# Designing a minibinder against a Legionellales HPt domain-containing protein

The target is an HPt domain-containing protein from Legionellales.

Target sequence: MSHTKPPIDWSHCLQRCNNNATLAHDLLNMLAKELPQNKLAIQQAQKESSNANLQQHIHKLHGACACCGADSLQRMLAQLENKLSQQQTLSQQTINALLDEIDRTLLAIQTTSYLSAAS

Starting binder sequence: SSEEEKRRARERLKRMPPEERRLTERMLEVYGLEDLIPNIVSFVEAMGEDEEYKEELEEIVEKAEAEEEEEEEEQ

Here is the predicted structure of the unmutated complex.
């Protein structure tokens, strides 16, 4: 059940951080630093056909998204992690969708940071 | 989060390596995040294998601890 909801909901990020805007901002920025590296790692794991490495990278990113309120990416990662735990193979189309969602999330974090600073 | 999620998260916290557990406990204390233990534990578990992220998280916590000390002096 894919959704086209925004990648970042600032009020939800705040709720997850006990309304501490500084913490929410810092955790989102940490996630943003991770996202390009995770894209490359996922691409390499797919190139190597390594479900174990895919699962490891997806699990790590899922945990990071759960804390930060990156809801759309989090839901996608949860679905993919579940498929990998059932020993299913992810198609290239599915991997491309994940990489696109990572890009979308990164852009949204950069936009969310500007909005937080303007307030 | 539910009390059951918090209980499971406290069990996971106890099983963390000591360095990560101490960092998590400092975060919970300085930010007052007792109700959010499951979220914080999941975050630290995800970051614990990456030394760069652990160092960055520690810097964030240290900054918050210094700000808490400054606020106490103003009160």
């Amino acid at each position: 059940m894919s959704h086209t909801k925004p990648p970042i909901d600032w009020s939800h990020c705040l709720q997850r951080c006990n309304n501490n805007a500084t913490l929410a901002h810092d955790l989102l920025n940490m996630l943003a630093k991770e996202l390009p590296q995770n894209k490359l790692a996922i691409q390499q794991a797919q190139k190597e056909s390594s479900n174990a490495n895919l699962q490891q990278h997806i699990h790590k990113l899922h945990g990071a998204c759960a804390c930060c309120g990156a809801d759309s990416l989090q839901r996608m990662l949860a679905q993919l992690e579940n498929k990998l735990s059932q020993q299913q193979t992810l198609s290239q189309q599915t991997i491309n969708a994940l990489l696109d969602e990572i890009d979308r999330t990164l852009l949204a974090i950069q936009t969310t940071s500007y909005l937080s600073a303007a307030s | 989060s539910s009390e059951e999620e918090k209980r499971r998260a406290r069990e996971r916290l106890k099983r963390m390596p000591p360095e990560e557990r101490r960092l998590t406990e400092r975060m919970l204390e300085v930010y007052g995040l007792e109700d959010l233990i499951p979220n914080i534990v999941s975050f630290v578990e995800a970051m614990g294998e990456d030394e760069e992220y652990k160092e960055e998280l520690e810097e964030i916590v240290e900054k918050a601890e210094a700000e808490e000390e400054e606020e106490e002096e103003e009160q």

All structures and effects on binding described here come from computer prediction, not from laboratory measurement.

## Trial 1

Q: The binder's Glu56 rests against the target's Met30 and forms a salt bridge with its Lys33. True or false: methionine in place of Glu56 would boost predicted affinity.

A: False; predicted affinity goes down, and the variant cannot be placed reliably on the target. Methionine has no charge to pair with Lys33, which may explain the loss. The starting design remains the running best.

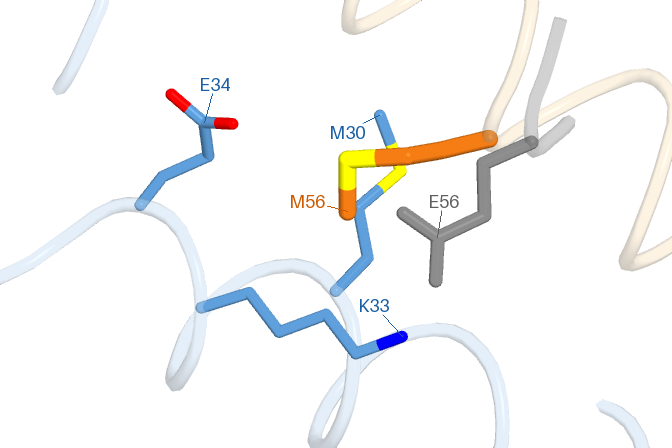
Methionine in place of Glu56 near the target's Met30, Lys33 and Glu34, with the old side chain gray, the new one orange and target residues blue. Here and below, any dashes link polar atoms that lie close in one sampled model; only those that persist from model to model count as bonds in the text.

## Trial 2

Q: The binder's Tyr53 lies against the target's Met30 and Glu34. Does a variant with glycine in place of Tyr53 retain less predicted affinity than the running best?

A: No, it retains about the same, and is not kept. Glycine hardly reaches either residue, but the binder's Met47 now contacts both, perhaps making up for the missing ring.

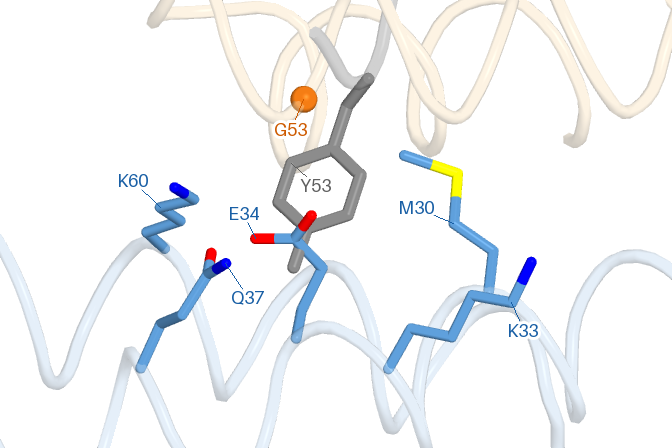
Glycine in place of Tyr53, near the target's Met30, Glu34 and Lys60.

## Trial 3

Q: The binder's Leu57, in helix 4, also touches the target's Met30. Does isoleucine in place of Leu57 improve predicted recognition of the target?

A: No, predicted recognition worsens, and no dependable binding arrangement emerges. Isoleucine branches closer to the backbone, so it may fit the helix or Met30 less well despite being equally large. Leucine stays.

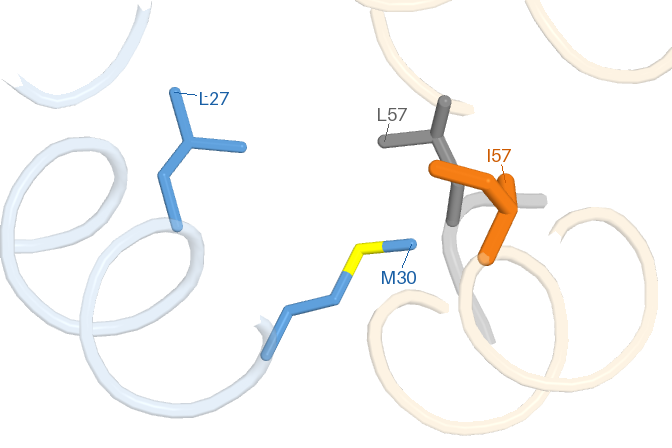
Isoleucine in place of Leu57, near the target's Leu27 and Met30.

## Trial 4

Q: The binder's Tyr31 contacts the target's Asn20 and Leu23, while Ala46 meets the target's Lys60 and Gly63. True or false: phenylalanine in place of Tyr31, with glutamate in place of Ala46, would raise computed affinity.

A: False; computed affinity falls, and the binder's placement becomes uncertain. The missing hydroxyl could matter, or glutamate could crowd Gly63, but the two effects cannot be separated. Both mutations are dropped.

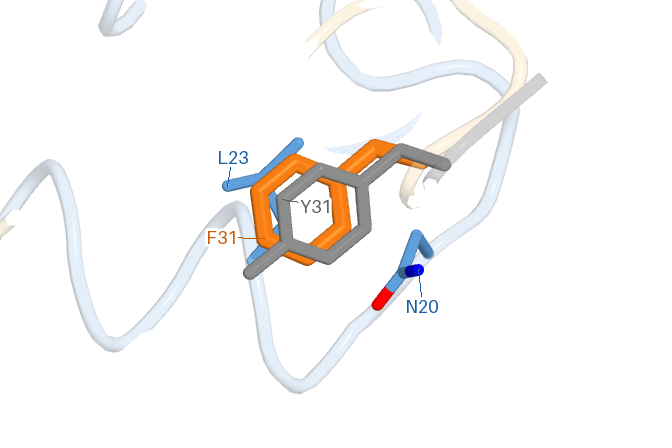
Phenylalanine in place of Tyr31, laid onto the earlier design's pose near the target's Asn20 and Leu23.

## Trial 5

Q: The binder's Phe43 nestles against the target's Met30, Ala64 and Cys67, while Glu52 only grazes the target's Gln37. With lysine in place of Phe43 and asparagine in place of Glu52, is less affinity predicted than for the running best?

A: Yes, far less, and no reliable complex is predicted. Putting a charge into a nonpolar patch is the likelier cause, though neither mutation is tested alone. Neither is kept.

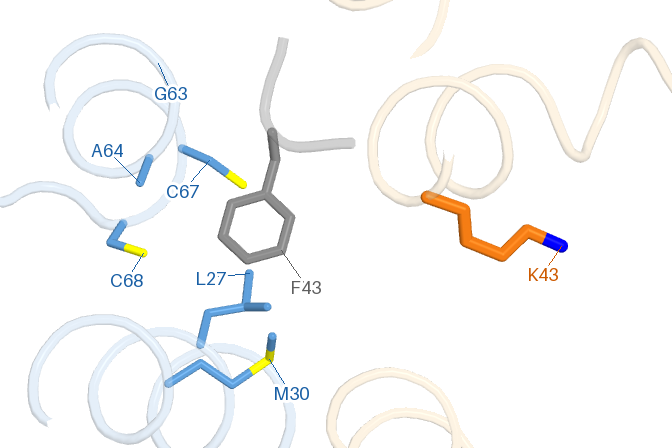
Lysine in place of Phe43, laid onto the earlier design's pose near the target's Met30, Ala64 and Cys67.

## Trial 6

Q: In binder helix 3, Asn39 brushes the target's Arg16, Ala66 and Cys67, and Ser42 has no consistent partner. Do aspartate in place of Asn39 and phenylalanine in place of Ser42 confer better modelled recognition?

A: Yes, modelled recognition improves greatly. Asp39 forms a salt bridge with the target's Arg16 and leans on Ala66, while Phe42 covers the target's His59, His62, Gly63 and Ala66. Glycine's lack of a side chain probably leaves room for the ring. Either mutation or both could drive the gain, and both enter the new running best.

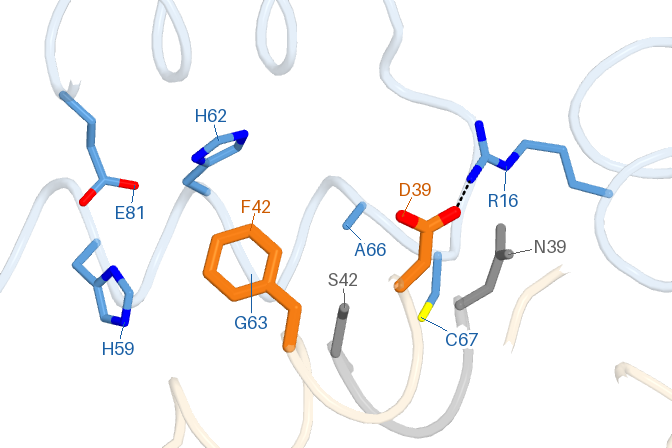
Aspartate in place of Asn39 and phenylalanine in place of Ser42, near the target's Arg16, His59, His62, Gly63 and Ala66.

## Trial 7

Q: The binder's loop residue Asp50 pairs with the target's Lys60 but also sits near the target's like-charged Glu34. True or false: glutamate in place of Asp50 would increase predicted affinity.

A: False; predicted affinity declines. The salt bridge survives, but the binder's Phe43 and Tyr53 lose contact with the target's Gly63 and Lys60, respectively. The longer side chain may unsettle nearby packing, and aspartate stays.

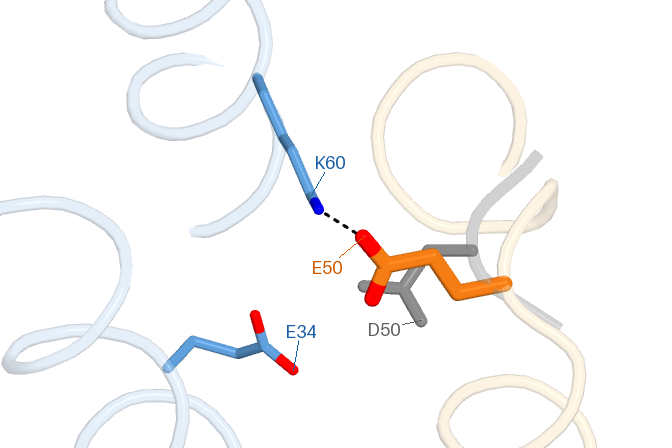
Glutamate in place of Asp50, near the target's Glu34 and Lys60.

## Trial 8

Q: The binder's Tyr31 touches the target's Asn20 and Leu23 and makes a backbone hydrogen bond to its Asn18. Does a variant with methionine in place of Tyr31 retain less computed affinity than the running best?

A: No, it is computed to hold far more. Met31 trades those contacts for the target's Cys17. The binder's Met27 now meets the target's Cys67, and the binder's Glu67 hydrogen-bonds to the target's Thr22. A slimmer, flexible side chain may let this end of the binder settle more snugly. This becomes the running best.

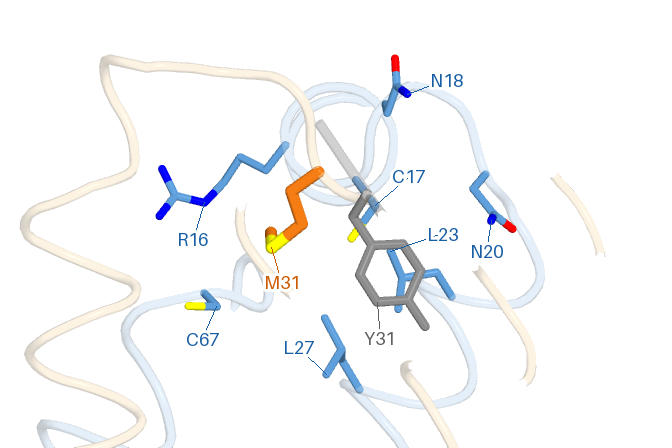
Methionine in place of Tyr31, near the target's Cys17, Asn18, Asn20 and Leu23.

## Trial 9

Q: The binder's Lys14, in helix 1, has no lasting contact with the target. Does glutamate in place of Lys14 improve predicted recognition?

A: No; predicted recognition is essentially unaffected. Glu14 also finds no partner, so the reversed charge is probably too remote to matter. The running best stands.

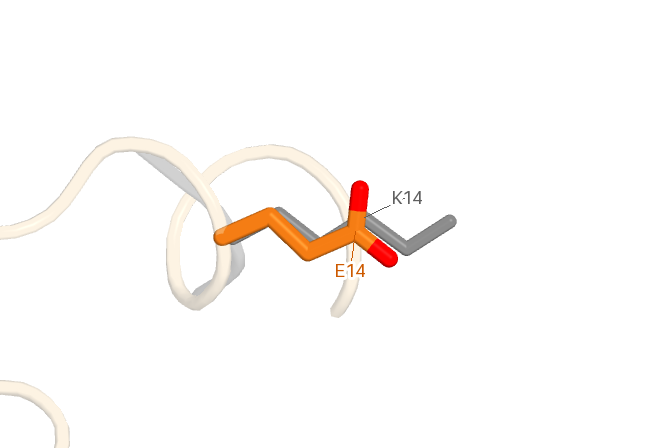
Glutamate in place of Lys14, with no target residue close enough to draw.

## Trial 10

Q: The binder's Ala46 now only skims the target's His59, Lys60 and Gly63, and Glu71 has no regular target contact. True or false: valine in place of Ala46, with alanine in place of Glu71, would boost modelled affinity.

A: False; modelled affinity stays about level. Val46 presses against Lys60 and Gly63, and Ala71 remains unengaged. The binder's Met47 gains contact with the target's Met30 as Phe43 loses it, suggesting an even trade. Neither mutation is kept.

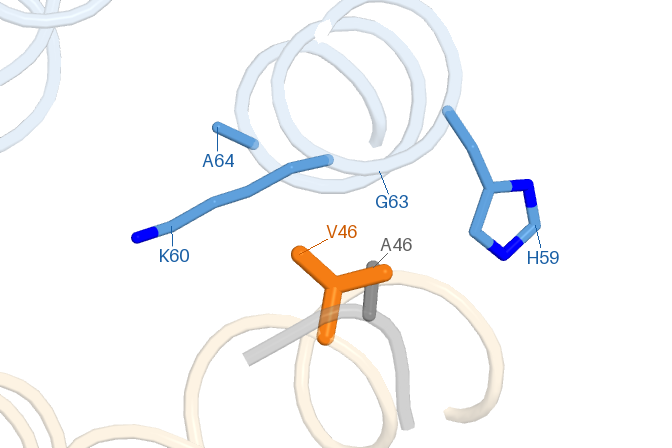
Valine in place of Ala46, near the target's His59, Lys60 and Gly63.

## Trial 11

Q: The binder's Arg8, in helix 1, makes no steady contact with the target. Does glutamate in place of Arg8 leave less predicted affinity than the running best has?

A: No, about the same is predicted. Glu8 likewise stays clear of the target, which probably explains the indifference. Arginine remains.

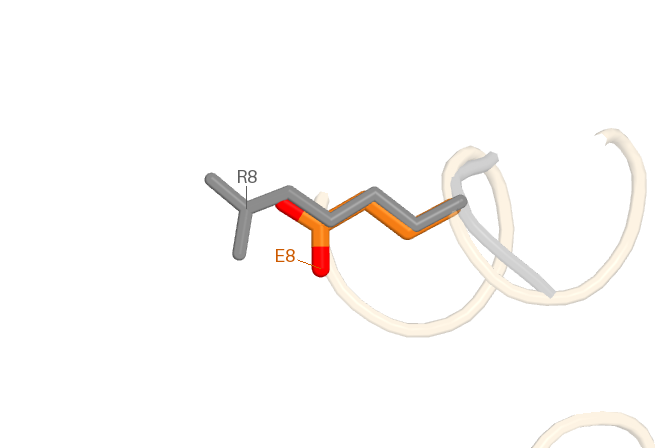
Glutamate in place of Arg8, with no target residue close enough to draw.

## Trial 12

Q: The binder's Ala46 lightly touches the target's His59, Lys60 and Gly63. Does valine in place of Ala46, on its own, improve computed recognition?

A: No; computed recognition hardly changes. Valine again meets Lys60 and Gly63, and Met47 gains contacts, but the binder's Phe43 and Met27 lose the target's Met30 and Cys67, respectively. The added bulk seems merely to redistribute packing, and alanine stays.

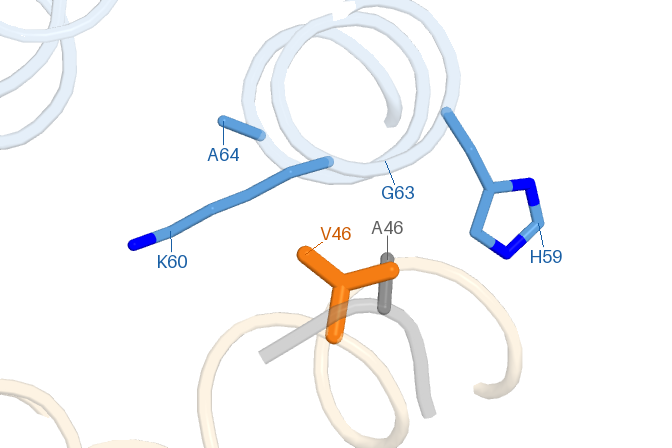
Valine in place of Ala46, near the target's Lys60, Gly63 and Ala64.

## Trial 13

Q: The binder's Tyr53 lies against the target's Met30, Glu34 and Lys60, and Ala46 skims its His59, Lys60 and Gly63. True or false: glutamine in place of Tyr53, with valine in place of Ala46, would raise predicted affinity.

A: False; predicted affinity holds roughly steady. Gln53 hydrogen-bonds to Glu34, and Val46 packs as before. Together with the glycine variant, this suggests that the ring at position 53 is dispensable. The pair is not carried forward.

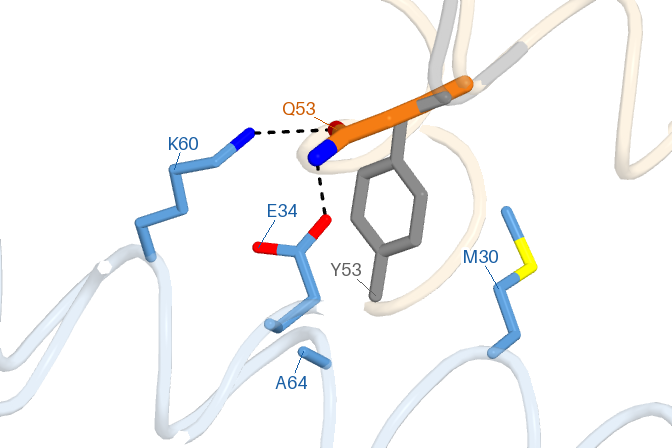
Glutamine in place of Tyr53, near the target's Met30, Glu34 and Lys60.

## Trial 14

Q: The binder's Glu20, in helix 2, has no consistent target partner. Does a variant with lysine in place of Glu20 retain less modelled affinity than the running best?

A: No, modelled affinity is much the same. Lys20 also lies outside the interface, and a few contact shifts elsewhere have no apparent net effect. The mutation is set aside.

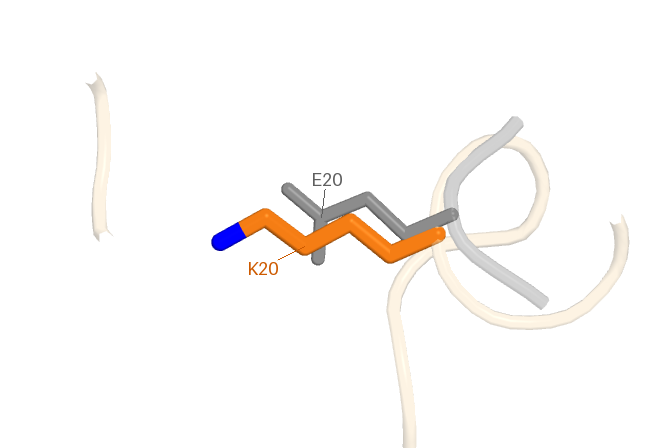
Lysine in place of Glu20, with no target residue close enough to draw.

## Trial 15

Q: The binder's Phe42 covers the target's His59, His62 and Gly63, and Phe43 sits against its Met30, Ala64 and Cys67. Do histidine in place of Phe42 and arginine in place of Phe43 improve predicted recognition?

A: No, predicted recognition worsens sharply, and the binder has no dependable position. Both replacements are more polar, and arginine, like lysine earlier, would probably bury a charge. The blame cannot be divided between them, and both phenylalanines stay.

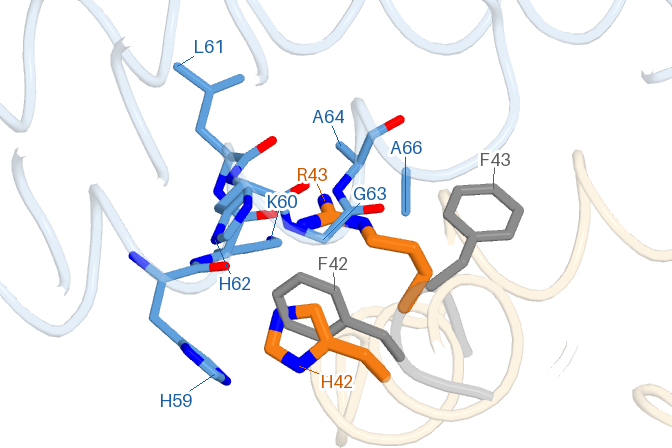
Histidine in place of Phe42 and arginine in place of Phe43, laid onto the earlier design's pose near the target's His59, His62, Gly63 and Ala64.

## Trial 16

Q: The binder's Glu67, in helix 4, hydrogen-bonds to the target's Asn20 and Thr22. True or false: aspartate in place of Glu67 would increase computed affinity.

A: False; computed affinity is about level. The shorter Asp67 scarcely reaches either partner, while the binder's Met31 gains contact with the target's Arg16. Those hydrogen bonds may be worth little, since water can replace them. Glutamate remains.

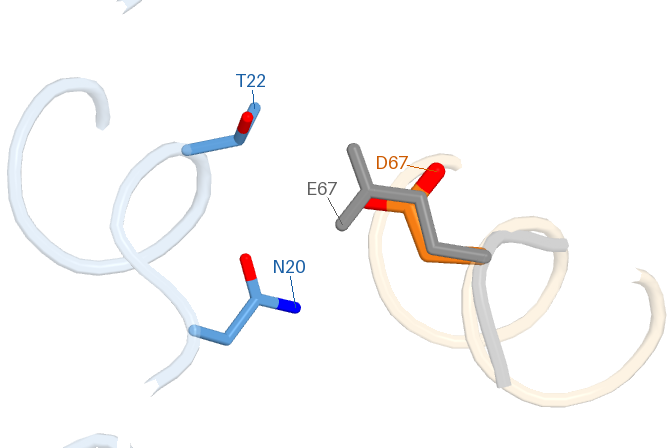
Aspartate in place of Glu67, near the target's Asn20 and Thr22.

## Trial 17

Q: The binder's Phe43 contacts the target's Met30, Ala64 and Cys67, and Asp50 pairs with the target's Lys60. With methionine in place of Phe43 and serine in place of Asp50, is less affinity predicted than for the running best?

A: Yes, less is predicted. Met43 touches the target's Gly63 and Cys67 but misses Met30 and Ala64, and Ser50 cannot form the salt bridge. Either loss could be responsible, and both mutations are discarded.

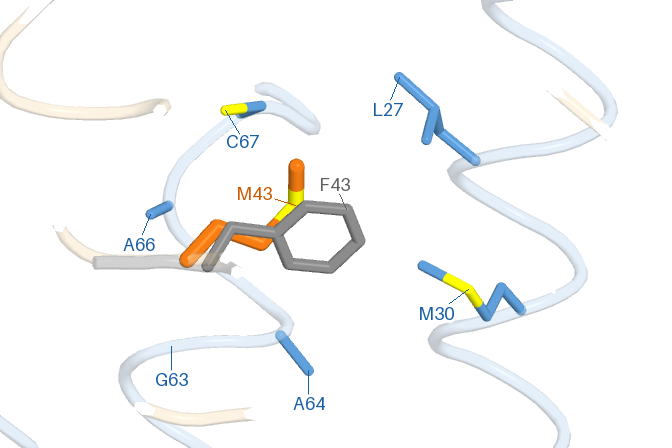
Methionine in place of Phe43, near the target's Met30, Gly63, Ala64 and Cys67.

## Trial 18

Q: The binder's Phe42 rests on the target's His59, His62 and Gly63. Does glutamine in place of Phe42 confer better modelled recognition?

A: No, modelled recognition worsens. Gln42 hydrogen-bonds to His62 and touches the target's Gly63 and Ala66, but loses His59. A polar bond apparently cannot replace the ring's broad, flat contact. As a lone mutation, this shows that Phe42 itself matters to the prediction, and it stays.

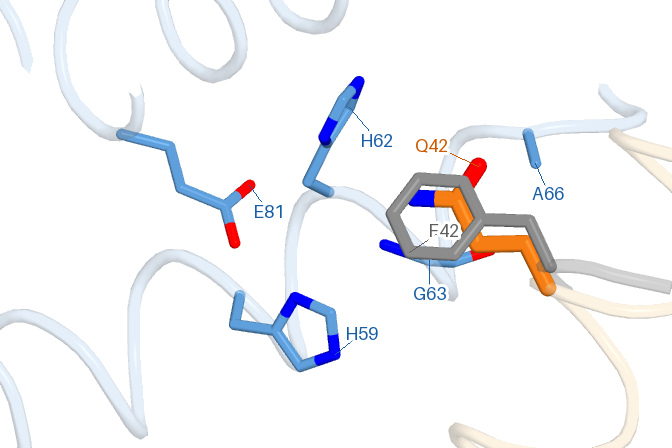
Glutamine in place of Phe42, near the target's His59, His62, Gly63 and Ala66.

## Trial 19

Q: The binder's Glu67 hydrogen-bonds to the target's Asn20 and Thr22. True or false: asparagine in place of Glu67 would boost predicted affinity.

A: False; predicted affinity stays about the same. Asn67 only brushes Thr22, suggesting that neither the charge nor the hydrogen bonds are essential here. The mutation is not kept.

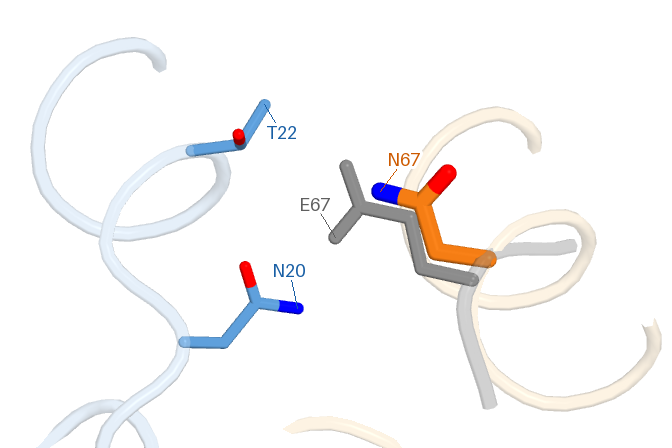
Asparagine in place of Glu67, near the target's Asn20 and Thr22.

## The best design

The best design comes from trial 8, with methionine in place of Tyr31, aspartate in place of Asn39 and phenylalanine in place of Ser42. It is predicted to bind far better than the starting design, through a confidently modelled interface.

Final binder sequence: SSEEEKRRARERLKRMPPEERRLTERMLEVMGLEDLIPDIVFFVEAMGEDEEYKEELEEIVEKAEAEEEEEEEEQ

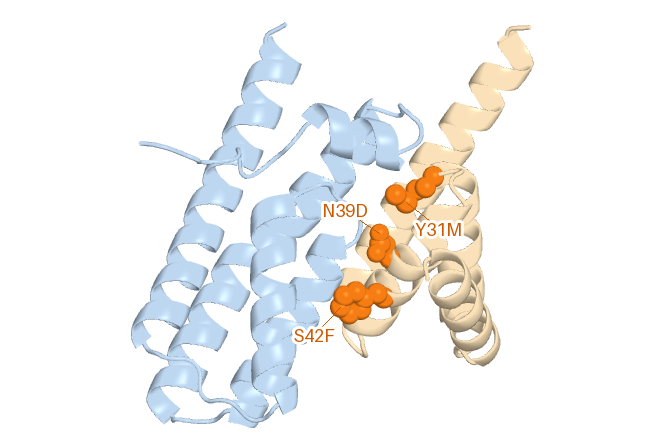
The final complex, with the target pale blue, the binder pale orange and side chains that differ from the start as orange spheres.

## What this target wants from a binder

The predictions favor a hydrophobic center, with the binder's Phe42 over the target's His59, His62 and Gly63, and Phe43 against its Met30, Ala64 and Cys67. They also prefer leucine to isoleucine at binder position 57, beside Met30, and flexible methionine to tyrosine at position 31, by the target's Cys17.

Around that center, they favor acidic binder residues facing basic target residues: Glu56 with Lys33, the short Asp50 with Lys60, and Asp39 with Arg16, although Asp39 is never tested alone.

The substitutions tried at binder positions 8, 14, 20, 53, 67 and 71, and valine at 46, make little predicted difference. The predictions argue against polar replacements for Phe42, a longer acid at 50 and methionine at 56. Positive charge at 43 also looks best avoided, though that evidence comes only from paired mutations.